# Mutating a minibinder against a Chitinophaga 2'-5' RNA ligase

Our target was a 2'-5' RNA ligase from Chitinophaga, or possibly one domain of it: MNFERGEQPHRPRVVQNRPSSQGGYGGNRDFGNSYNRGNRFNQGNNRPAPKRRFNKPPRQEKKIYFIALLPTAEAGKEIIRLKQEFAEHYGARFALKVLPHITLQVPFTADPFLEKTLTAGLAEFAASAQPFEVTLNGFGTSLFKAQRILYIKVAQEPAIMNIHKELVTFLRREFGFSRMLARDTFRPHVTVAFNDLTAPQLEAAWPEYEHRPFNISFKVNNLYFMRHNGSSWEVLQKCRLGQPL

We began with this 74-residue minibinder: DEFVKMAVNEIFINFISSENKVVQKFLFEIISPFLEGKEITKEDAQKVLDSYKDEDKDDYEEAADVAKLFIDLI

The predicted pose of the binder on its target:
């Protein structure tokens, strides 16, 4: 059975509970606070005056964030070994630039001024959840034409599927995230190769990985709120699951 | 920027299984070419999204959400 649709094939719209007409958040989509601000000072006809740089106010740059689960150090080492082995044998190496992770909330931009509120909200969300075990089991690939990925499958057990559903619901309700966050088709995975992975490379590799055994379990005690700092991904906050006592 | 491409690829992976045909069109007409190195501007992405406005209303609104997420990243 394919990774992307483990649930029910008889429902053509995968997000049956996504009321597309939710007006409460729709106002943000037209010109939410972020849209068009980053691009505007480069409009045509608007030539900058020469030599005016040192009185220019600092541009407030949006940052890129995402929310993830991270493996333990031992499981992470095994995932890194897989990435290194793949790069050595087949050539794709871009995935080595990213630490092993399971994405719960896809990357988004936000003003850094919102970091404090998001950090506090995620800590509150995490406190209401409980630690759980994650099992990595086997490999998968994208069969779609334009982009190639090889990944480790994450077992779709109730705990990880439920925390994802609860997280995206929480973000929509409390922070006005758009309904792209409420997708029912959650396919947790750990990427091994992408971006610089070509079709010939994937075709050469997939027979080795399709039935290759890989089975690791680890306990997840935290959500990780991640920020890109211009050079690398950094942990902005480690949000403990369940309230520590 | 390699890190922008990483972020966009996470979006691609998480939306590629969508049964929404308008989302699929946006992924393959805009996001996938961007990930393959084609220069895609915010205006390019918006024009393509606007060309879908006569599609099913619910399908279009989801594609607009995906497009907004992409446009905010680039």
């Amino acid at each position: 059975m394919n990774f992307e649709r483990g649930e029910q094939p008889h429902r053509p719209r995968v997000v049956q509970n996504r009321p597309s007409s939710q007006g409460g958040y729709g106002g943000n989509r037209d010109f939410g606070n972020s849209y068009n601000r980053g691009n505007r000072f480069n409009q045509g006809n608007n030539r900058p005056a020469p030599k005016r740089r040192f009185n220019k106010p600092p541009r407030q740059e949006k940052k890129i964030y995402f929310i993830a689960l991270l493996p333990t150090a031992e499981a992470g080492k095994e995932i890194i070994r897989l990435k290194q082995e793949f790069a050595e044998h087949y050539g794709a190496r871009f995935a080595l630039k990213v630490l092993p992770h399971i994405t719960l909330q896809v990357p988004f931009t936000a003003d850094p001024f919102l970091e404090k509120t998001l950090t506090a909200g995620l800590a509150e969300f995490a406190a209401s959840a409980q630690p759980f075990e994650v099992t990595l089991n086997g490999f998968g690939t994208s069969l779609f034409k334009a982009q190639r990925i090889l990944y480790i499958k994450v077992a779709q057990e109730p705990a990880i599927m439920n925390i994802h559903k609860e997280l995206v619901t929480f973000l929509r309700r409390e922070f006005g995230f758009s309904r792209m966050l409420a997708r029912d088709t959650f396919r947790p995975h750990v990427t091994v190769a992408f971006n610089d992975l070509t079709a010939p490379q994937l075709e050469a590799a997939w027979p080795e990985y399709e039935h290759r055994p890989f089975n690791i379990s680890f306990k997840v005690n935290n959500l990780y709120f991640m920020r890109h700092n211009g050079s690398s991904w950094e942990v902005l906050q480690k949000c403990r699951l369940g309230q520590p006592l | 920027d390699e890190f922008v491409k990483m972020a966009v690829n996470e979006i691609f992976i998480n939306f590629i299984s969508s049964e929404n045909k308008v989302v699929q069109k946006f992924l393959f007409e805009i996001i996938s070419p961007f990930l393959e190195g084609k220069e895609i501007t915010k205006e390019d992405a918006q024009k393509v999204l606007d060309s879908y406005k006569d599609e099913d209303k619910d399908d279009y609104e989801e594609a607009a959400d995906v497009a907004k997420l992409f446009i905010d990243l680039i």

Let's look at the site. The binder's first helix lay across target residues H101, T103, V106 and P107, with W233 and F194 nearby. Its second helix reached target F144 and Q147, and its fourth reached M180 and T109. Every structure and every verdict on binding here came from computation, not experiment.

## N14->H/F28->K

Binder N14 rested against target V106 and hydrogen-bonded to R183 through backbone, while binder F28 leaned on target F144 and K145. This pair probably left the binder holding the target more tightly, the model said, and we carried it forward.

H14 kept the V106 contact, K28 found no steady partner, and the binder moved slightly. Mostly contacts were lost, so they don't explain the gain, and neither mutation can claim it alone.

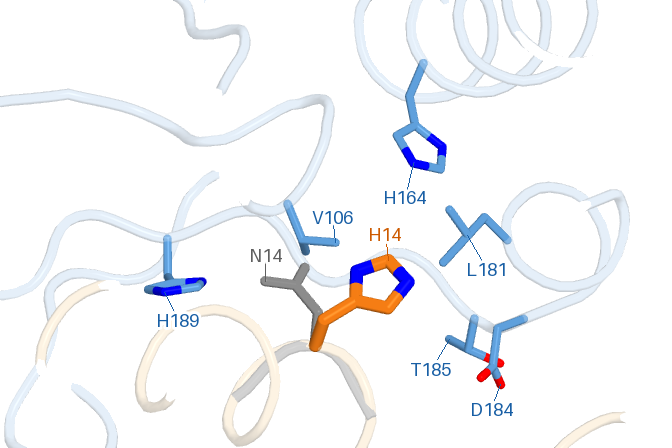
N14->H near target V106, H164 and D184, with the old side chain gray, the new one orange and target residues blue. Only one of the repeated predictions is pictured each time, with dashes for its possible hydrogen bonds; the text follows the consensus of the predictions, so the two can differ.

## N9->E

Now consider N9->E, where the binder's asparagine touched target F194. Relative to the best design so far, predicted affinity was neither raised nor lowered, so N9 stayed.

The glutamate kept F194, reached target Q147 and hydrogen-bonded to the backbone of N195. The cost of stripping water from a charge may have offset that bond.

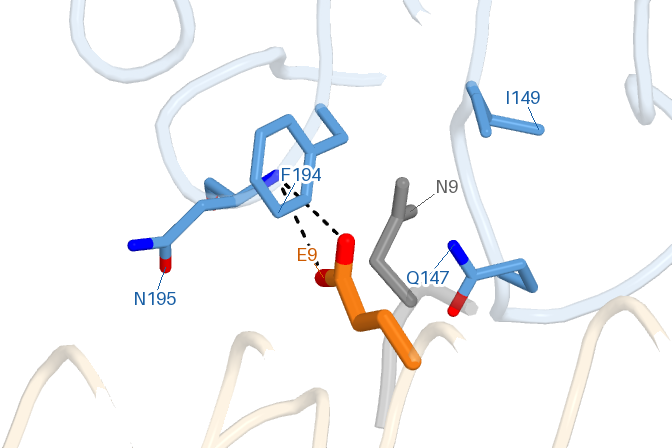
N9->E beside target Q147, F194 and N195.

## S17->F

Binder S17, in the first helix, touched and hydrogen-bonded to target R187. Once phenylalanine was introduced, the modelled interaction strengthened greatly, and this became the best design so far.

The binder shifted, and the ring met both R187 and target Y151. An aromatic face suits a tyrosine and the flat end of an arginine, and that packing presumably outweighed the lost hydrogen bond.

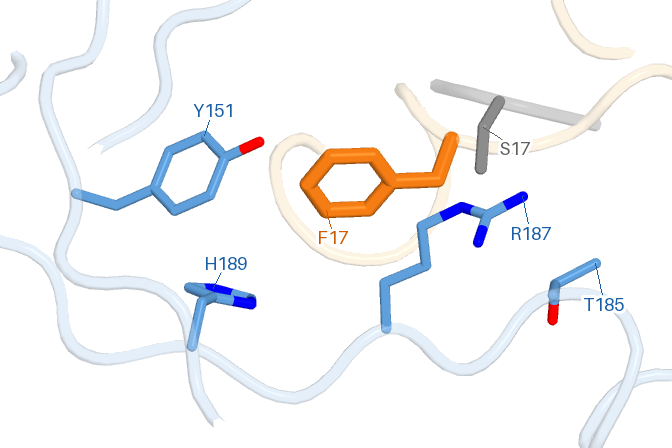
S17->F beside target Y151 and R187.

## L69->Y

In the fourth helix, binder L69 lay against target M180. L69->Y was predicted to leave complex formation essentially unaffected, and we kept leucine.

The tyrosine hydrogen-bonded to target Q105 and touched V106, F108 and S178, but binder I16 lost target F144. Gains and losses may have cancelled.

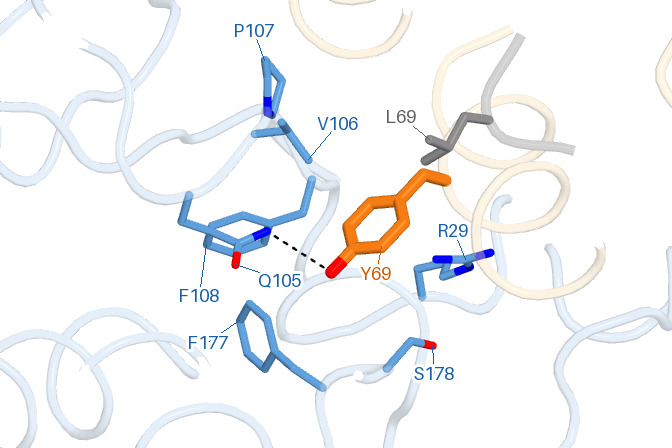
L69->Y among target Q105, V106, F108 and S178.

## F3->E/E10->F/D58->E

Binder F3 touched target I64 and H228. Binder E10 hydrogen-bonded to target H101 and T103 and touched P107, while binder D58 had no steady partner. Together, the mutations gave tighter predicted binding, and all three went forward.

E3 kept the same neighbors, and E58 formed a salt bridge with target R183. F10 settled among target F66, V98, H101, P107 and W233, and binder I13 gained target T191. That largely nonpolar pocket plausibly suited a ring better than a carboxylate, although this step could not divide the credit.

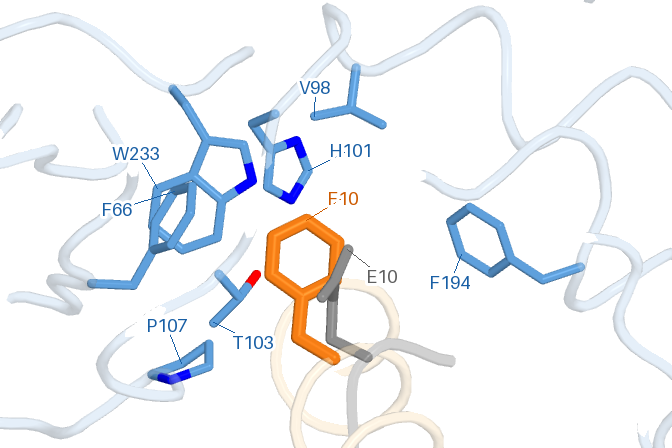
E10->F among target F66, V98, H101, P107 and W233.

## I11->S/I16->V/K42->F

Binder I11 sat against target V106, and binder I16 against target F144 and I149. Binder K42, in the third helix, made no steady contact. Compared with the best design so far, computed affinity dropped steeply, and we discarded the set.

S11 only grazed target V106 and P107, V16 met S142 and Q147 instead, and F42 found no partner. The binder moved, loosening other first-helix contacts. Lost hydrophobic bulk was a possible cause, but the mutations came together.

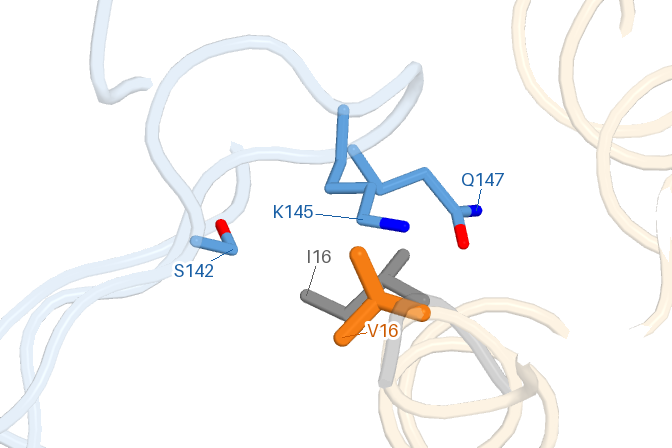
I16->V near target S142, K145 and Q147, with the old binder laid onto the new pose.

## F10->E/Q24->K

Binder F10 occupied the pocket lined by target F66, V98 and W233, and binder Q24 just brushed target F144. Once both were mutated, the predicted interaction weakened, so neither change was kept.

E10 recovered its hydrogen bonds to target H101 and T103, and K24 rested on F144. But the pocket lost its ring, and binder M6 came away from target F194 and W233. The hydrogen bonds perhaps could not repay that packing.

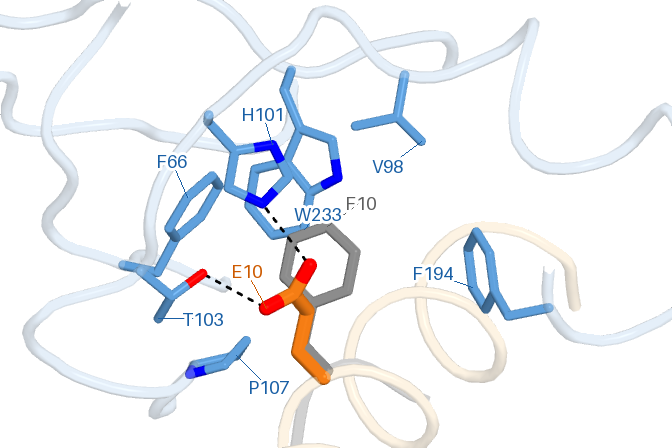
F10->E among target F66, H101, T103 and W233.

## E61->S/L69->V

Binder E61 had no steady target contact, while binder L69 now touched target F108 and M180. The pair was predicted to disfavor complex formation strongly, and it was dropped.

S61 also found no partner, and V69 scarcely reached M180. The binder shifted, breaking the salt bridges from its E2 and E58 to target K97 and R183. Valine is shorter than leucine and less comfortable in a helix, making it a suspect, though an unproven one.

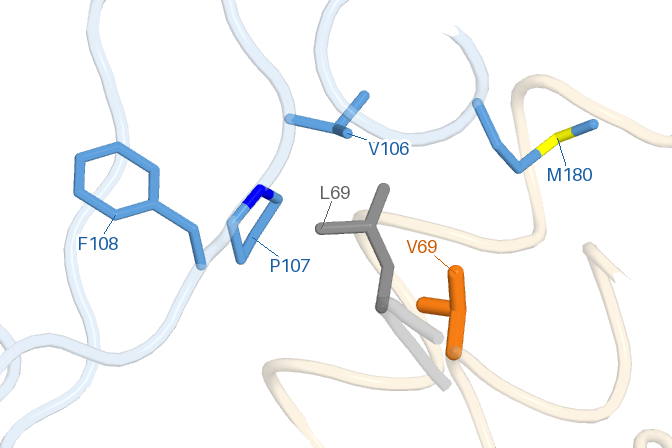
L69->V near target F108 and M180.

## F15->Y/L69->Y

Binder F15 touched target M180, as did binder L69, which also met F108. In the model, two tyrosines left the binder holding on about as tightly, and we kept neither.

Y15 only skimmed target R179 and M180. Y69 retained leucine's partners and hydrogen-bonded to target Q105 and the backbone of S178. Again, position 69 seemed to have room for a ring without evident reward.

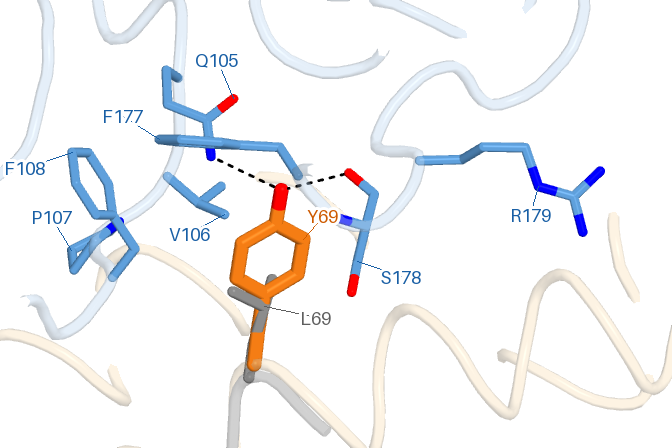
L69->Y among target Q105, F108 and S178.

## H14->Y/E61->N/D65->N

By now binder H14 touched target V106 and F186 and hydrogen-bonded to D184. Binder E61 had no steady partner, and binder D65 lay along target S178 and R179, bonding to the latter's backbone. With all three mutated, predicted affinity hardly moved, and the best design so far stood.

Y14 swapped the D184 bond for one to target H164, N61 stayed unpartnered, and N65 kept the backbone bond. These looked like even trades.

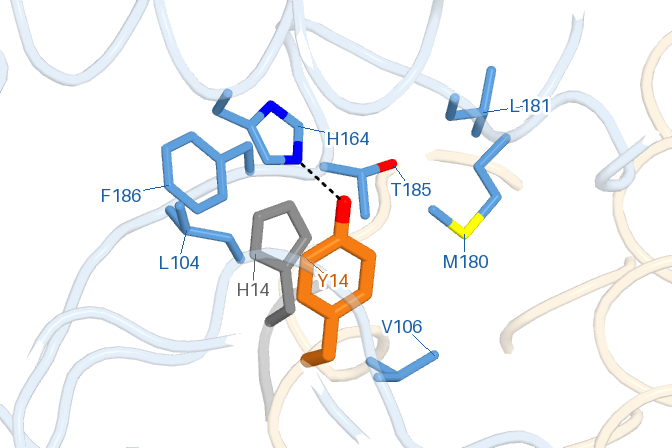
H14->Y among target V106, H164, T185 and F186.

## F17->L/E62->Y

Binder F17 lay against target Y151 and R187, and binder E62 sat near the like charge of target D184. Once leucine and tyrosine were introduced, the modelled interaction weakened, and we set them aside.

L17 kept both partners and added target H189, while Y62 touched target M180, R183 and D184. But the binder shifted, losing its E2 salt bridge to target K97 and its I13 contact with T191. Leucine may have been a poor substitute for a flat ring, though Y62 could also have been responsible.

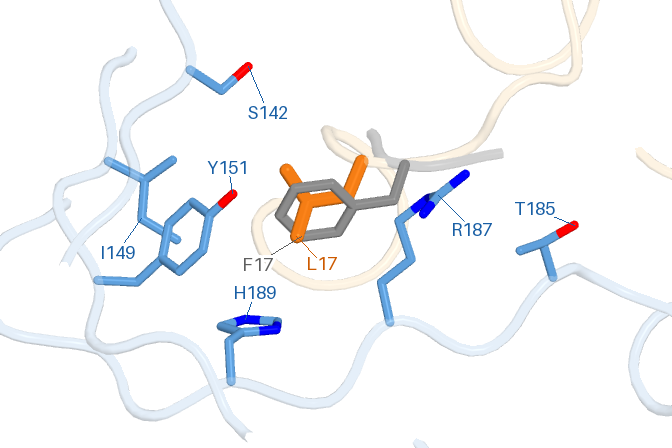
F17->L beside target Y151, R187 and H189.

## D1->E

Binder D1, at the tip of the chain, made no steady target contact. D1->E left predicted complex formation unaffected and was not adopted.

The glutamate found no partner either, so a slightly longer acid presumably had little to change.

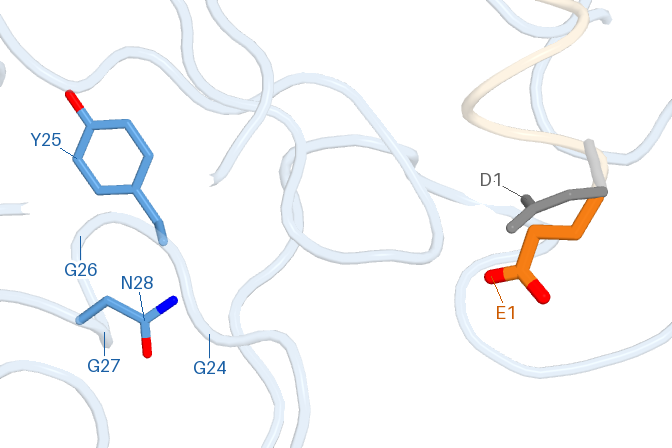
D1->E with target residues G24 through N28.

## I16->V

Here we changed only binder I16, which touched target F144 and I149. The binder probably held the target just as tightly, by prediction, and isoleucine stayed.

Valine kept F144 and exchanged I149 for target S142, while some fourth-helix contacts faded. So this mutation alone did not reproduce the steep drop seen with I11->S/I16->V/K42->F. That pointed toward its companions, or the combination.

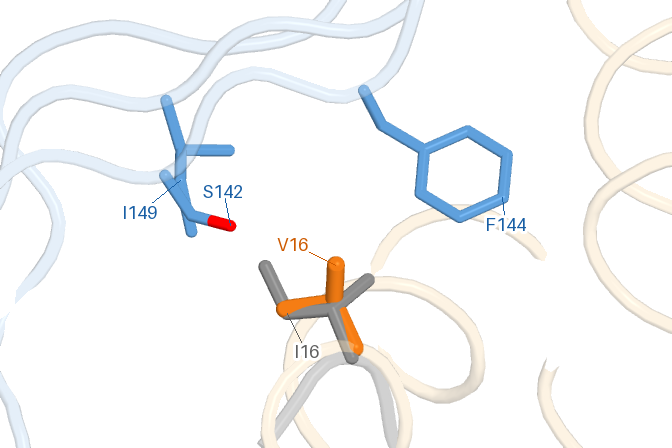
I16->V beside target S142, F144 and I149.

## E3->L/I71->V

Consider next binder E3, against target I64 and H228, and binder I71, which had no steady contact. Mutating both neither raised nor lowered the expected affinity, and neither mutation was kept.

L3 added target W233 and V71 met target F41, but the binder shifted and its F10 lost W233. Position 3 appeared to accept either a charged or a greasy side chain.

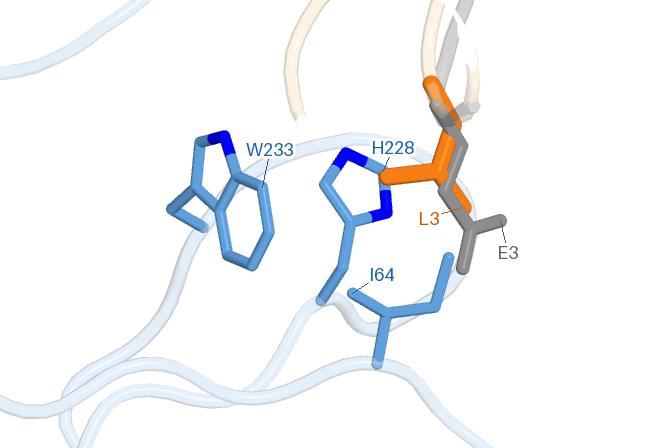
E3->L beside target I64, H228 and W233, with the old binder laid onto the new pose.

## F15->Y

This step changed only binder F15, which lay against target M180. With tyrosine in place, the computed interaction persisted largely unaltered, so phenylalanine remained.

The ring now touched target T185 instead. Its hydroxyl made no hydrogen bond to the target, which may be why it added nothing.

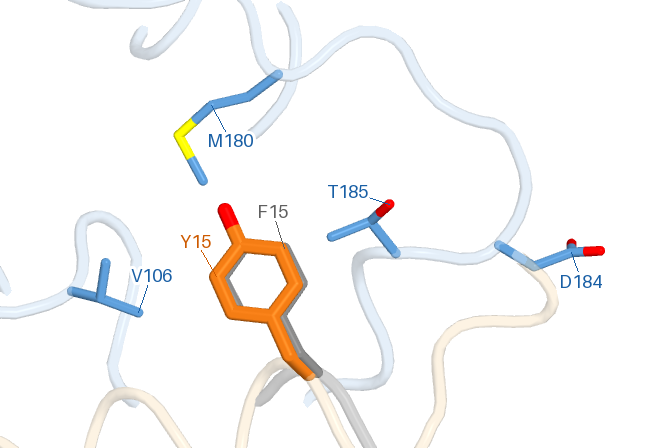
F15->Y near target M180 and T185.

## F10->E/F17->D

Binder F10 filled the pocket by target F66 and W233, and binder F17 met target Y151 and R187. Placing acids at both positions was predicted to disfavor complex formation heavily, and we rejected the pair.

The binder took a different pose. E10 bonded to target H101 and T103, while D17 hardly reached R187 despite its opposite charge. The two rings had plausibly anchored the first helix.

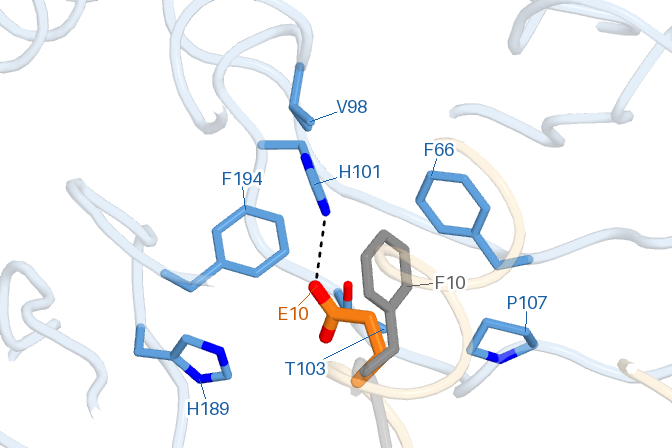
F10->E among target F66, V98, H101 and T103.

## E3->A/F10->E/D65->E

Binder E3 touched target I64 and H228, binder F10 sat in its pocket, and binder D65 lay along target S178 and R179. These mutations left the binder holding on less tightly in the model, and were not carried forward.

A3 kept only H228, and E65 preserved the bond to R179's backbone. E10 again bonded to target H101 and T103, while binder M6 and I13 lost target F194 and T191. Every set containing F10->E had fared worse, implicating it, though it was never tried alone.

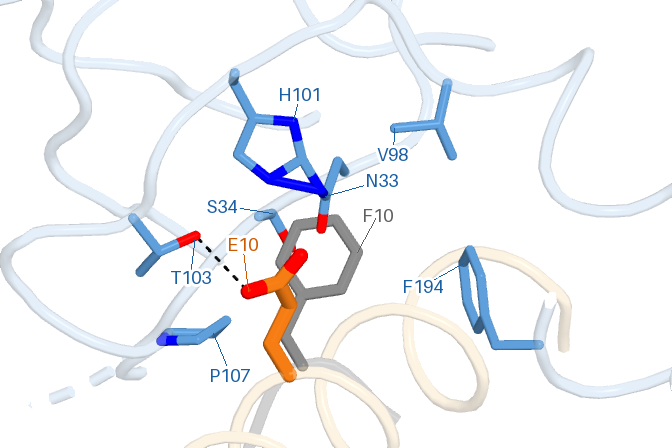
F10->E among target V98, H101, T103 and P107.

## E19->D

Binder E19, in a loop, lightly brushed target D184 and T185. Against the best design so far, E19->D left predicted affinity about level, and glutamate stayed.

The aspartate only grazed T185. This position was probably too peripheral for the shortening to matter.

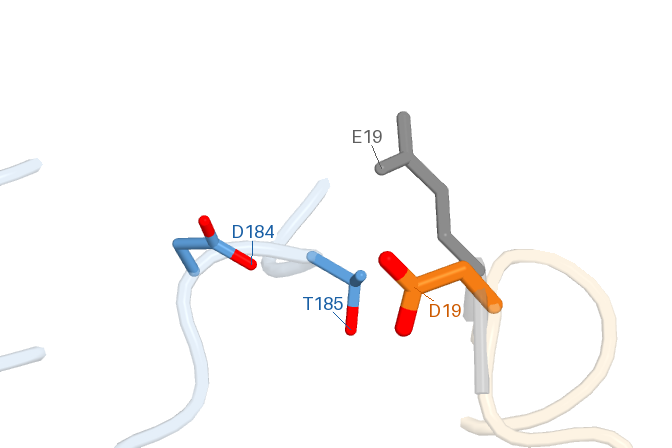
E19->D near target D184 and T185.

## The resulting design

The best design overall carried F3->E/E10->F/N14->H/S17->F/F28->K/D58->E and was predicted to bind far better than the start.

Its sequence was: DEEVKMAVNFIFIHFIFSENKVVQKFLKEIISPFLEGKEITKEDAQKVLDSYKDEDKEDYEEAADVAKLFIDLI

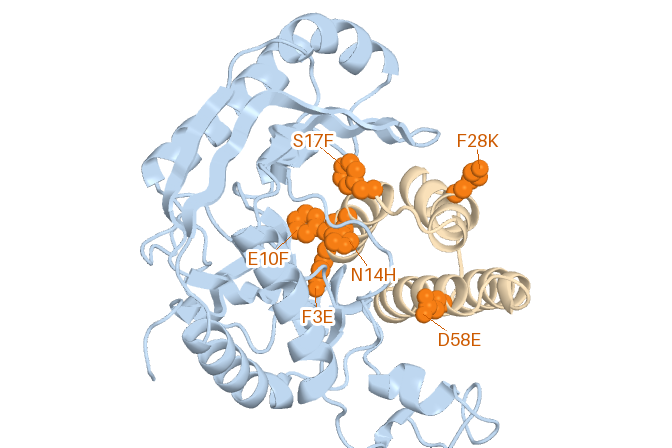
The final complex, with the target pale blue, the binder pale orange and side chains differing from the start as orange spheres.

So what did this target want? The predictions favored a largely hydrophobic first helix with two aromatic anchors. Phenylalanine at binder position 17, against target Y151 and R187, gave the one large gain traced to a single mutation. Phenylalanine at binder position 10, in the pocket of target F66, V98, H101, P107 and W233, had consistent support, though only from combined mutations.

Around those anchors, the favored design placed binder M6 against target F194 and W233, I11 against V106, and I13 against I149 and T191. Binder position 69 accepted leucine or tyrosine beside target F108 and M180. At the rim, binder E2 paired with target K97, and binder E58 and D59 with target R183, although those salt bridges were never tested alone. Binder positions 1, 9, 15, 16 and 19 tolerated the modest changes tried, and extra hydrogen bonds by themselves brought no predicted gain.

The predictions argued against acids at binder positions 10 and 17 and, more tentatively, against leucine at 17 or smaller side chains at 11 and 69. They favored keeping those positions well filled, with flat rings at 10 and 17.